Designing a minibinder against endoplasmic reticulum vesicle protein 25

The target is the GOLD domain of Candida glabrata endoplasmic reticulum vesicle protein 25.

Target sequence: QMCIRDFVSEGELVVINIDTDGSLNDGNVLNLYVHDSNGNEYRRLKNFVGEQRIAFTAPATTSFDVCFENTLDSNRGNRNAKRAIELDIES

Starting binder sequence: EIERETDIILGGNVESVQAIPSPTDPNRLRVIAVLAPPDPGDTSRSRLRIRQREVDGEVFSDYTFEKN

The predicted pose of the binder on its target:
């Protein structure tokens, strides 16, 4: 798992641009979660590949995490499989 | 003057990471990483910390790495 932790002021717009390699159903499952330190989840992407653009407006001044989780699909995963992730966080 | 601090928390399955702050915009951070499949026995964690400061229109960055 990899998480990017940053800080945001109430009312600010955060834009996250993502690009990944891979194909759906190739034995890897890449998930993304965005949440704050208070346990509020702002965004979720499950089992995605390729270009994604997500955004949220901060409801409060807080720290937040953008987390990526790469998991193997049970019994179908390739142990040499990897996900290359490029992301651009704008606030 | 602006100061920003970003942490990248790296589990054991992060094979590479590169953080690329903007030289002119302290509100923008680009991250490039490669994630392998998880090793269920690996609980290691590391932290890459990026601090950015803007002085007179230029953005200065420093990095610290801490392995747990």
């Amino acid at each position: 798992q990899m998480c990017i932790r940053d800080f945001v002021s109430e009312g600010e717009l955060v834009v996250i641009n993502i690009d990944t390699d891979g194909s759906l159903n190739d034995g890897n499952v890449l998930n993304l979660y965005v949440h704050d330190s208070n346990g509020n989840e702002y965004r979720r992407l499950k089992n995605f590949v390729g270009e994604q653009r997500i955004a949220f407006t901060a409801p409060a001044t807080t720290s937040f995490d953008v987390c990526f989780e790469n998991t193997l699909d049970s019994n179908r995963g390739n142990r040499n499989a990897k996900r290359a992730i490029e992301l651009d966080i704008e606030s | 003057e602006i100061e920003r601090e970003t942490d990248i928390i790296l589990g054991g399955n992060v094979e590479s990471v590169q953080a690329i702050p903007s030289p002119t915009d302290p509100n923008r951070l680009r991250v490039i990483a490669v994630l392998a499949p998880p090793d269920p026995g690996d609980t290691s964690r590391s932290r890459l910390r990026i601090r950015q400061r803007e002085v007179d229109g230029e953005v200065f960055s420093d990095y610290t790495f801490e392995k747990n």

Every structure and binding outcome here is a computed prediction, not a measurement.

Q: The binder's Ile32 grazes target Ile85 and Glu86, and its loop residue Pro38 rests on target Thr71. Does changing isoleucine 32 to lysine and proline 38 to glutamate weaken or strengthen the predicted grip?

A: It strengthens it, and both changes carry forward. Lys32 lies against target Glu86, while Glu38 meets target Gln1 and Glu69 and hydrogen-bonds to the backbones of Gln1, Asn70 and Arg79. Complementary charge and a better-anchored loop may both contribute.

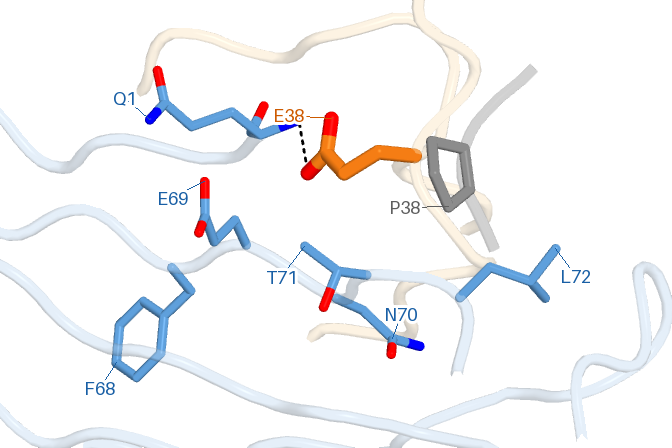
Proline 38 to glutamate, with the old side chain gray, the new one orange, and target residues including Gln1, Glu69 and Asn70 blue. The close-ups each come from a single predicted structure, whose polar contacts are dashed; only those that persist from model to model count as bonds in the text.

Q: Binder Arg4 and Glu15 form salt bridges with target Asp6 and Lys82, and Arg30 touches target Asp88. Would changing arginine 4 to lysine, glutamate 15 to leucine and arginine 30 to lysine improve on the best design so far?

A: No, predicted binding is similar, so the changes are dropped. Lys4 keeps its bridge, Leu15 touches target Lys82 without one, and Lys30 loosens its contact.

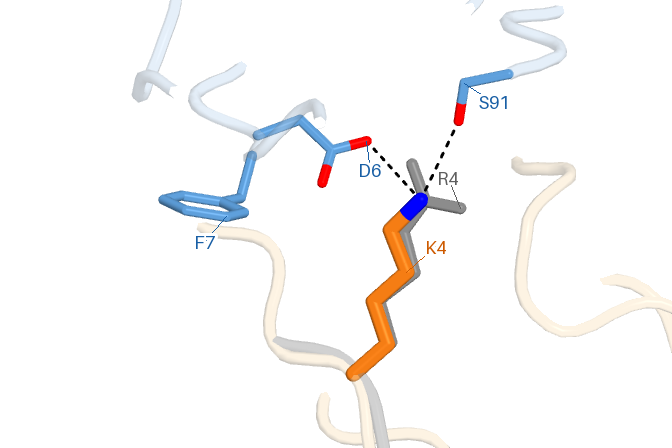
Arginine 4 to lysine, beside target Asp6, Phe7 and Ser91.

Q: Binder Arg4 also hydrogen-bonds to target Ser91, while Asp25 and Arg45 have no steady partners. What is the net effect of arginine 4 to lysine, aspartate 25 to asparagine and arginine 45 to threonine?

A: A slight predicted gain, and all three stay. Lys4 holds only target Asp6, and Asn25 hydrogen-bonds to target Glu90. Removing a negative charge near that glutamate plausibly helps.

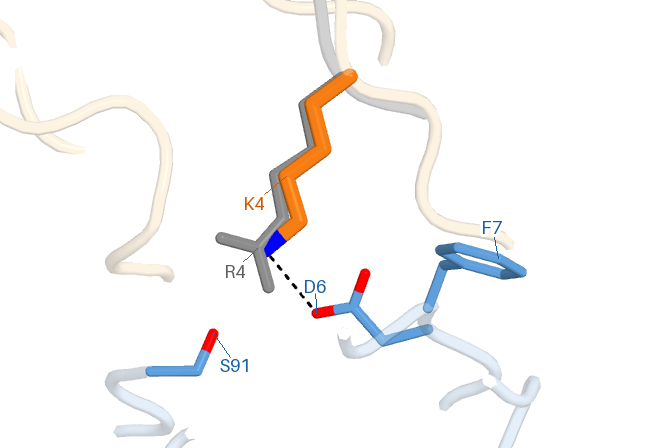
Arginine 4 to lysine, with target Asp6, Phe7 and Ser91.

Q: Binder Arg28 bridges to target Asp88, Val31 touches target Leu87, and Pro37 meets target Leu72 and Ala81. Do arginine 28 to methionine, valine 31 to tyrosine and proline 37 to isoleucine loosen or tighten the grip?

A: Neither, by prediction, and none is kept. Tyr31 reaches target Ile4 and Ile37 spreads further, but the salt bridge and the binder's bonds to target Glu90 and Ser91 disappear, perhaps cancelling the gains.

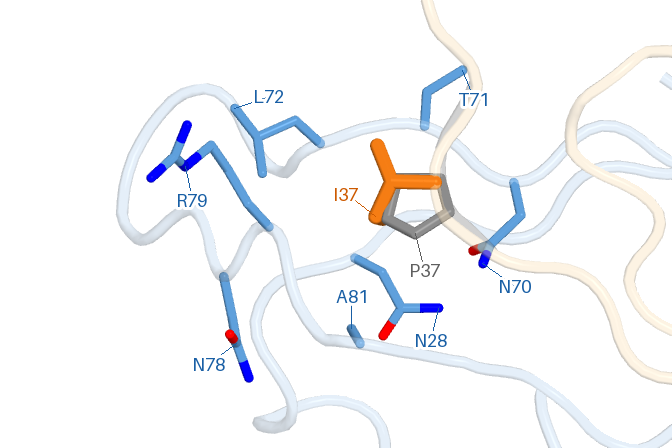
Proline 37 to isoleucine, among target Asn70, Leu72, Arg79 and Ala81.

Q: Binder Lys4 bridges to target Asp6, which Thr6 grazes; Gly11 and Glu38 both bond to target Gln1. Would a variant with lysine 4 to tryptophan, threonine 6 to tryptophan, glycine 11 to glutamine and glutamate 38 to tyrosine be preferred?

A: No, the best design so far is predicted to bind far better. Trp6 finds target Asp6 and Ile89, and Gln11 keeps its backbone bond, but Trp4 loses the bridge and Tyr38 loses target Gln1 and Glu69. Those losses, with thinner packing around target Met2 and Ile4, probably add up.

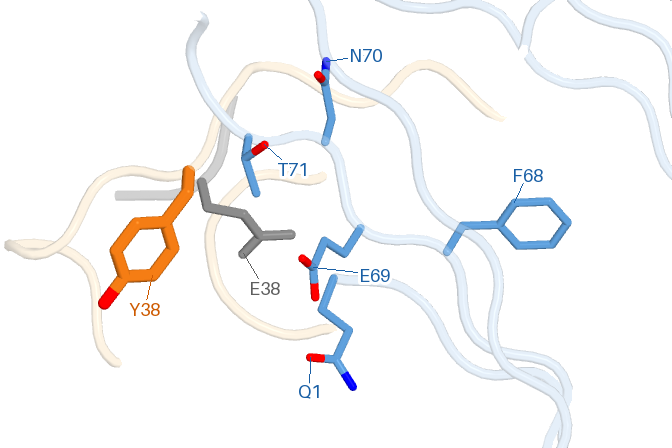
Glutamate 38 to tyrosine, near target Gln1, Glu69 and Asn70.

Q: Binder Glu1 has no lasting contact, and Glu15 pairs with target Lys82. What is the net effect of glutamate 1 to aspartate and glutamate 15 to leucine?

A: Essentially none is predicted, so neither stays. Asp1 remains free and Leu15 still touches target Lys82, suggesting that this salt bridge is dispensable.

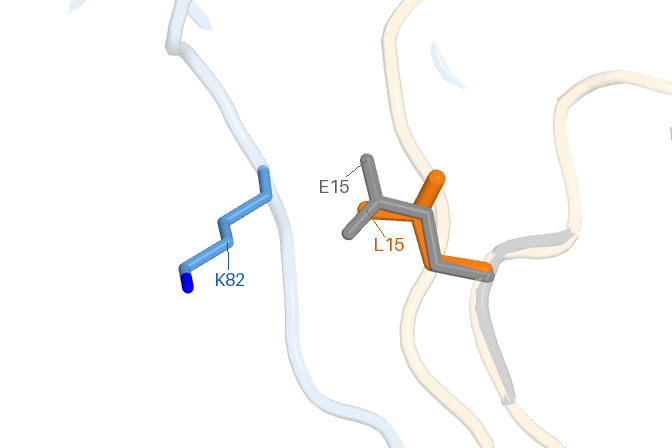
Glutamate 15 to leucine, beside target Lys82.

Q: Binder Ile8 and Ala33 touch target Met2, Arg30 now bridges to target Glu86, and Ala36 skims target Asn70 and Ala81. Do isoleucine 8 to tryptophan, arginine 30 to tyrosine, alanine 33 to tyrosine and alanine 36 to tyrosine weaken or strengthen the grip?

A: They greatly weaken the modelled grip and are discarded. All the rings find contacts, but the bridge goes, as do the first binder strand's backbone bonds to target Cys3 and Arg5. The added bulk may pry the paired strands apart.

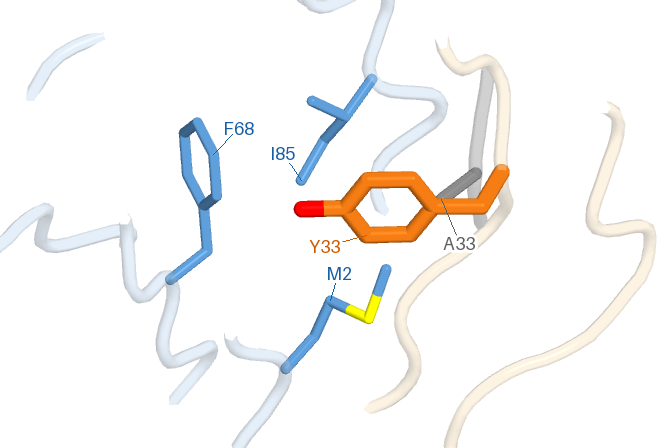
Alanine 33 to tyrosine, with target Met2, Phe68 and Ile85.

Q: Binder Thr6 and Val17 lightly brush the target, while Asp7 and Ala33 pair backbones with target Arg5 and Ile85. Would threonine 6 to arginine, aspartate 7 to leucine, valine 17 to leucine and alanine 33 to proline make a preferable binder?

A: No, the two are expected to bind about equally, and the design stands. Arg6 gains a salt bridge to target Asp6 and the backbone pairing survives. Lost contacts with target Asp88 and Glu90 may offset the gain.

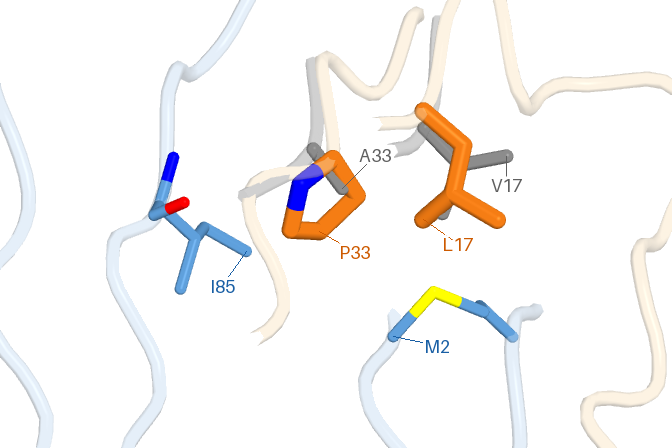
Alanine 33 to proline and valine 17 to leucine, near target Met2 and Ile85.

Q: Binder Asn25 bonds to target Glu90, Lys32 touches target Glu86, and Glu38 holds target Gln1, Glu69 and Asn70. What is the net effect of asparagine 25 to aspartate, lysine 32 to valine and glutamate 38 to proline?

A: A predicted loss, so none is adopted. Val32 keeps its contact, but Asp25 puts like charges together and Pro38 gives up those three partners. Repulsion and proline's missing backbone hydrogen are both plausible causes.

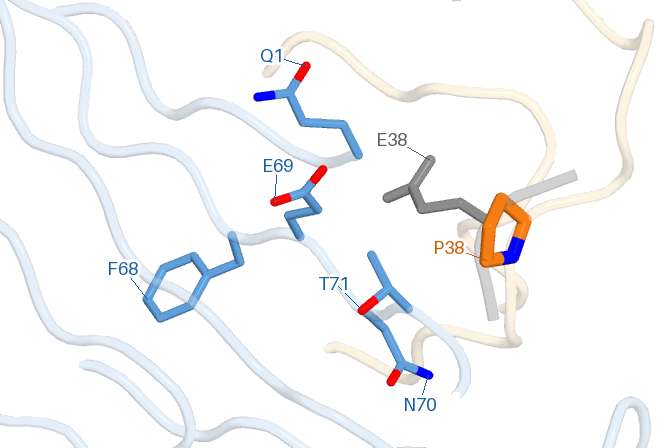
Glutamate 38 to proline, beside target Gln1, Glu69 and Asn70.

Q: Binder Lys4, Asn27 and Val31 engage target Asp6, Ser91 and Leu87, respectively. Do lysine 4 to arginine, asparagine 27 to threonine and valine 31 to tyrosine loosen or tighten the grip?

A: They loosen the computed grip and are set aside. Arg4 keeps the salt bridge, but Thr27 loses its backbone bond to target Ser91. Tyr31 reaches target Ile4 as binder Ile8 leaves it. Tyr31 also appears in the neutral fourth round, so it cannot simply take the blame.

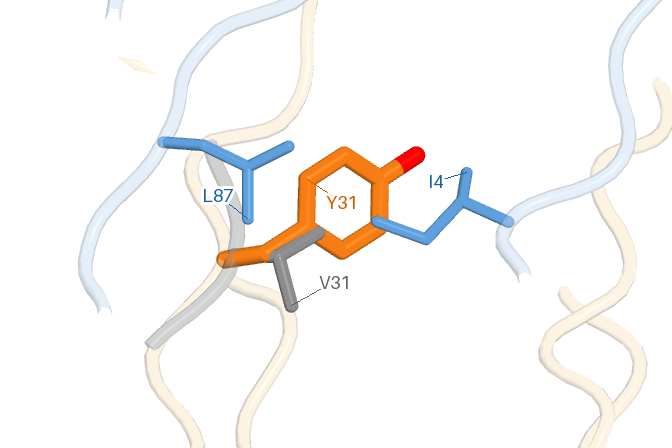
Valine 31 to tyrosine, with target Ile4 and Leu87.

Q: Binder Thr6 grazes target Asp6, Ile9 pairs with target Cys3, and Leu10 and Ala33 touch target Met2. Would a variant with threonine 6 to tyrosine, isoleucine 9 to phenylalanine, leucine 10 to asparagine and alanine 33 to methionine be preferred?

A: No, the best design so far has better predicted binding. The rings find partners and Met33 reaches target Phe68, Ile85 and Leu87, yet binder Ile8, Asn10 and Leu35 no longer press against target Met2. Disturbing that hydrophobic cluster probably outweighs the additions.

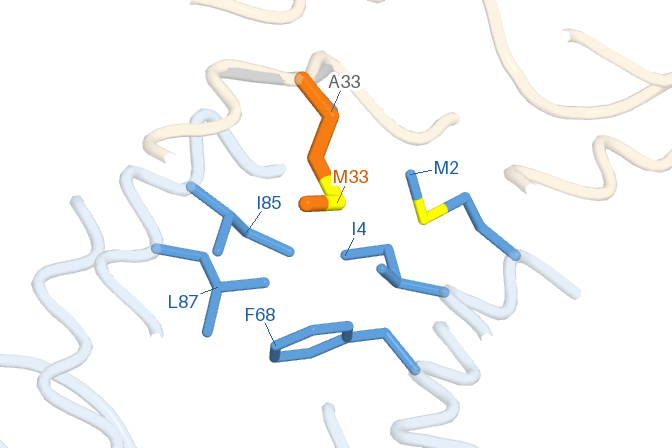
Alanine 33 to methionine, among target Met2, Phe68, Ile85 and Leu87.

Q: Binder Glu15 and Arg30 bridge to target Lys82 and Glu86, while Pro26 and Tyr63 lack steady target contacts. What is the net effect of glutamate 15 to leucine, proline 26 to leucine, arginine 30 to lysine and tyrosine 63 to leucine?

A: A gain in predicted binding, and all four carry forward. Leu15 and Lys30 touch target Lys82 and Asp88 without salt bridges, and Leu26 and Leu63 stay off the interface. The contacts do not explain this gain.

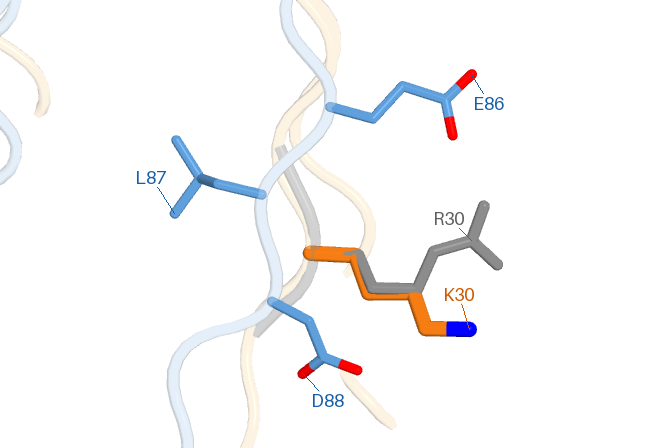
Arginine 30 to lysine, beside target Glu86, Leu87 and Asp88.

Q: Binder Ile9 pairs with target Cys3, and Leu35 nestles against target Met2, Phe68 and Ile85. Do isoleucine 9 to leucine and leucine 35 to isoleucine weaken or strengthen the grip?

A: The predicted grip hardly moves, so neither is kept. Leu9 adds packing against target Cys3, while Ile35 loses target Phe68. Both retain their backbone bonds and hydrophobic character, which may explain the tolerance.

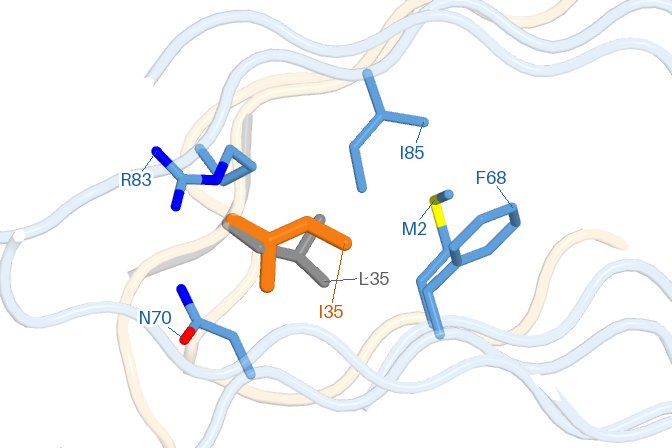
Leucine 35 to isoleucine, with target Met2, Phe68 and Ile85.

Q: In a binder loop, Asn13 bonds to the backbone of target Gln1 and Val14 touches target Met2. Would asparagine 13 to threonine and valine 14 to threonine be preferred?

A: No, modelled binding is about equal, and both are dropped. Thr13 preserves the bond, while Thr14 only skims target Met2, suggesting that this particular contact matters little.

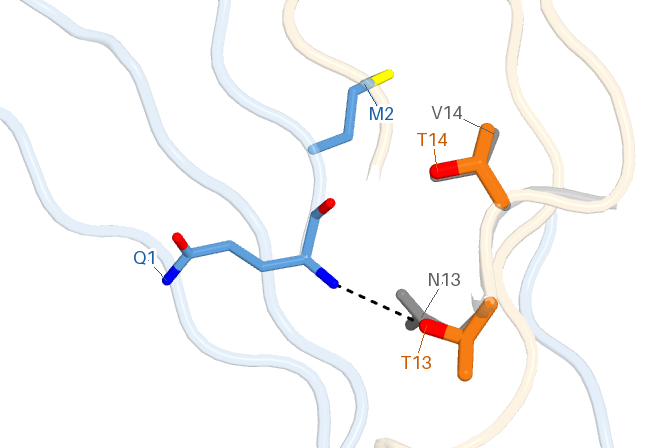
Valine 14 to threonine and asparagine 13 to threonine, near target Gln1 and Met2.

Q: Binder Leu29 pairs backbones with target Ile89, and Glu38 holds target Gln1, Glu69 and Asn70. What is the net effect of leucine 29 to asparagine and glutamate 38 to lysine?

A: A loss in computed binding, so neither stays. Both keep their backbone pairing, but Lys38 lets go of target Gln1 and Glu69. Although lysine complements Glu69 in charge, glutamate's hydrogen bond may matter more; Asn29 could also contribute to the loss.

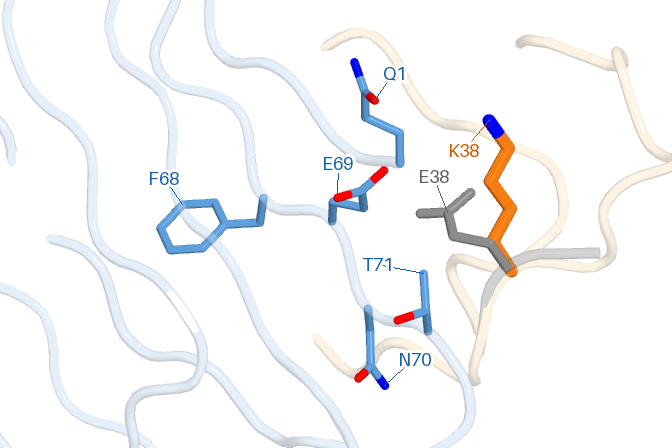
Glutamate 38 to lysine, beside target Gln1, Glu69 and Asn70.

Q: Binder Ala33 touches target Met2, and Ala36 brushes target Asn70, Ala81 and Lys82. Do alanine 33 to phenylalanine and alanine 36 to asparagine loosen or tighten the grip?

A: They slightly loosen the predicted grip and are dropped. Asn36 remains peripheral, while Phe33 reaches target Phe68, Ile85 and Leu87. Binder Leu35 loses target Met2, as it does alongside Met33, which suggests crowding.

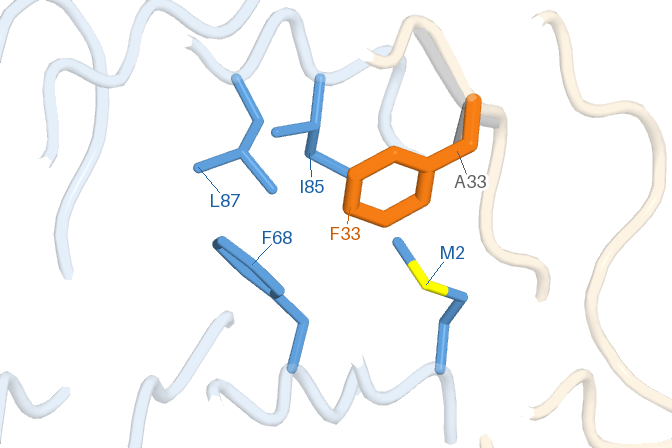
Alanine 33 to phenylalanine, among target Met2, Phe68, Ile85 and Leu87.

The best design overall combines the changes of rounds one, three and twelve. It has a confidently modelled interface and is predicted to bind far better than the start.

Final binder sequence: EIEKETDIILGGNVLSVQAIPSPTNLNRLKVKAVLAPEDPGDTSTSRLRIRQREVDGEVFSDLTFEKN

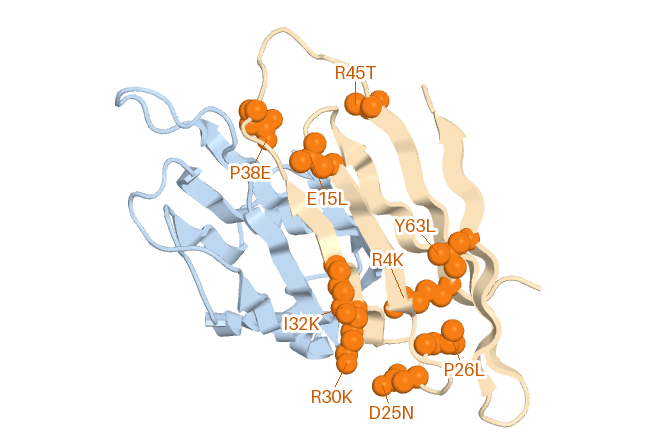
The final complex, with the target pale blue, the binder pale orange, and side chains that differ from the start as orange spheres.

The predictions favor a binder that pairs backbones with two target strands: binder positions 7, 9 and 11 along target Gln1 to Arg5, and the odd positions from 27 to 35 along target Arg83 to Ser91. They favor modest hydrophobic side chains at binder 8, 10, 31 and 35, and a compact one at 33, together covering target Met2, Ile4, Phe68, Ile85 and Leu87.

At the edges, they favor a positive residue at binder 4 for target Asp6, neutral asparagine at 25 near target Glu90, and glutamate at 38 for target Gln1, Glu69 and Asn70. They disfavor designs that put bulk at 33, add several aromatic rings at once, or replace Glu38. Since every round combines changes, each of these preferences remains an inference.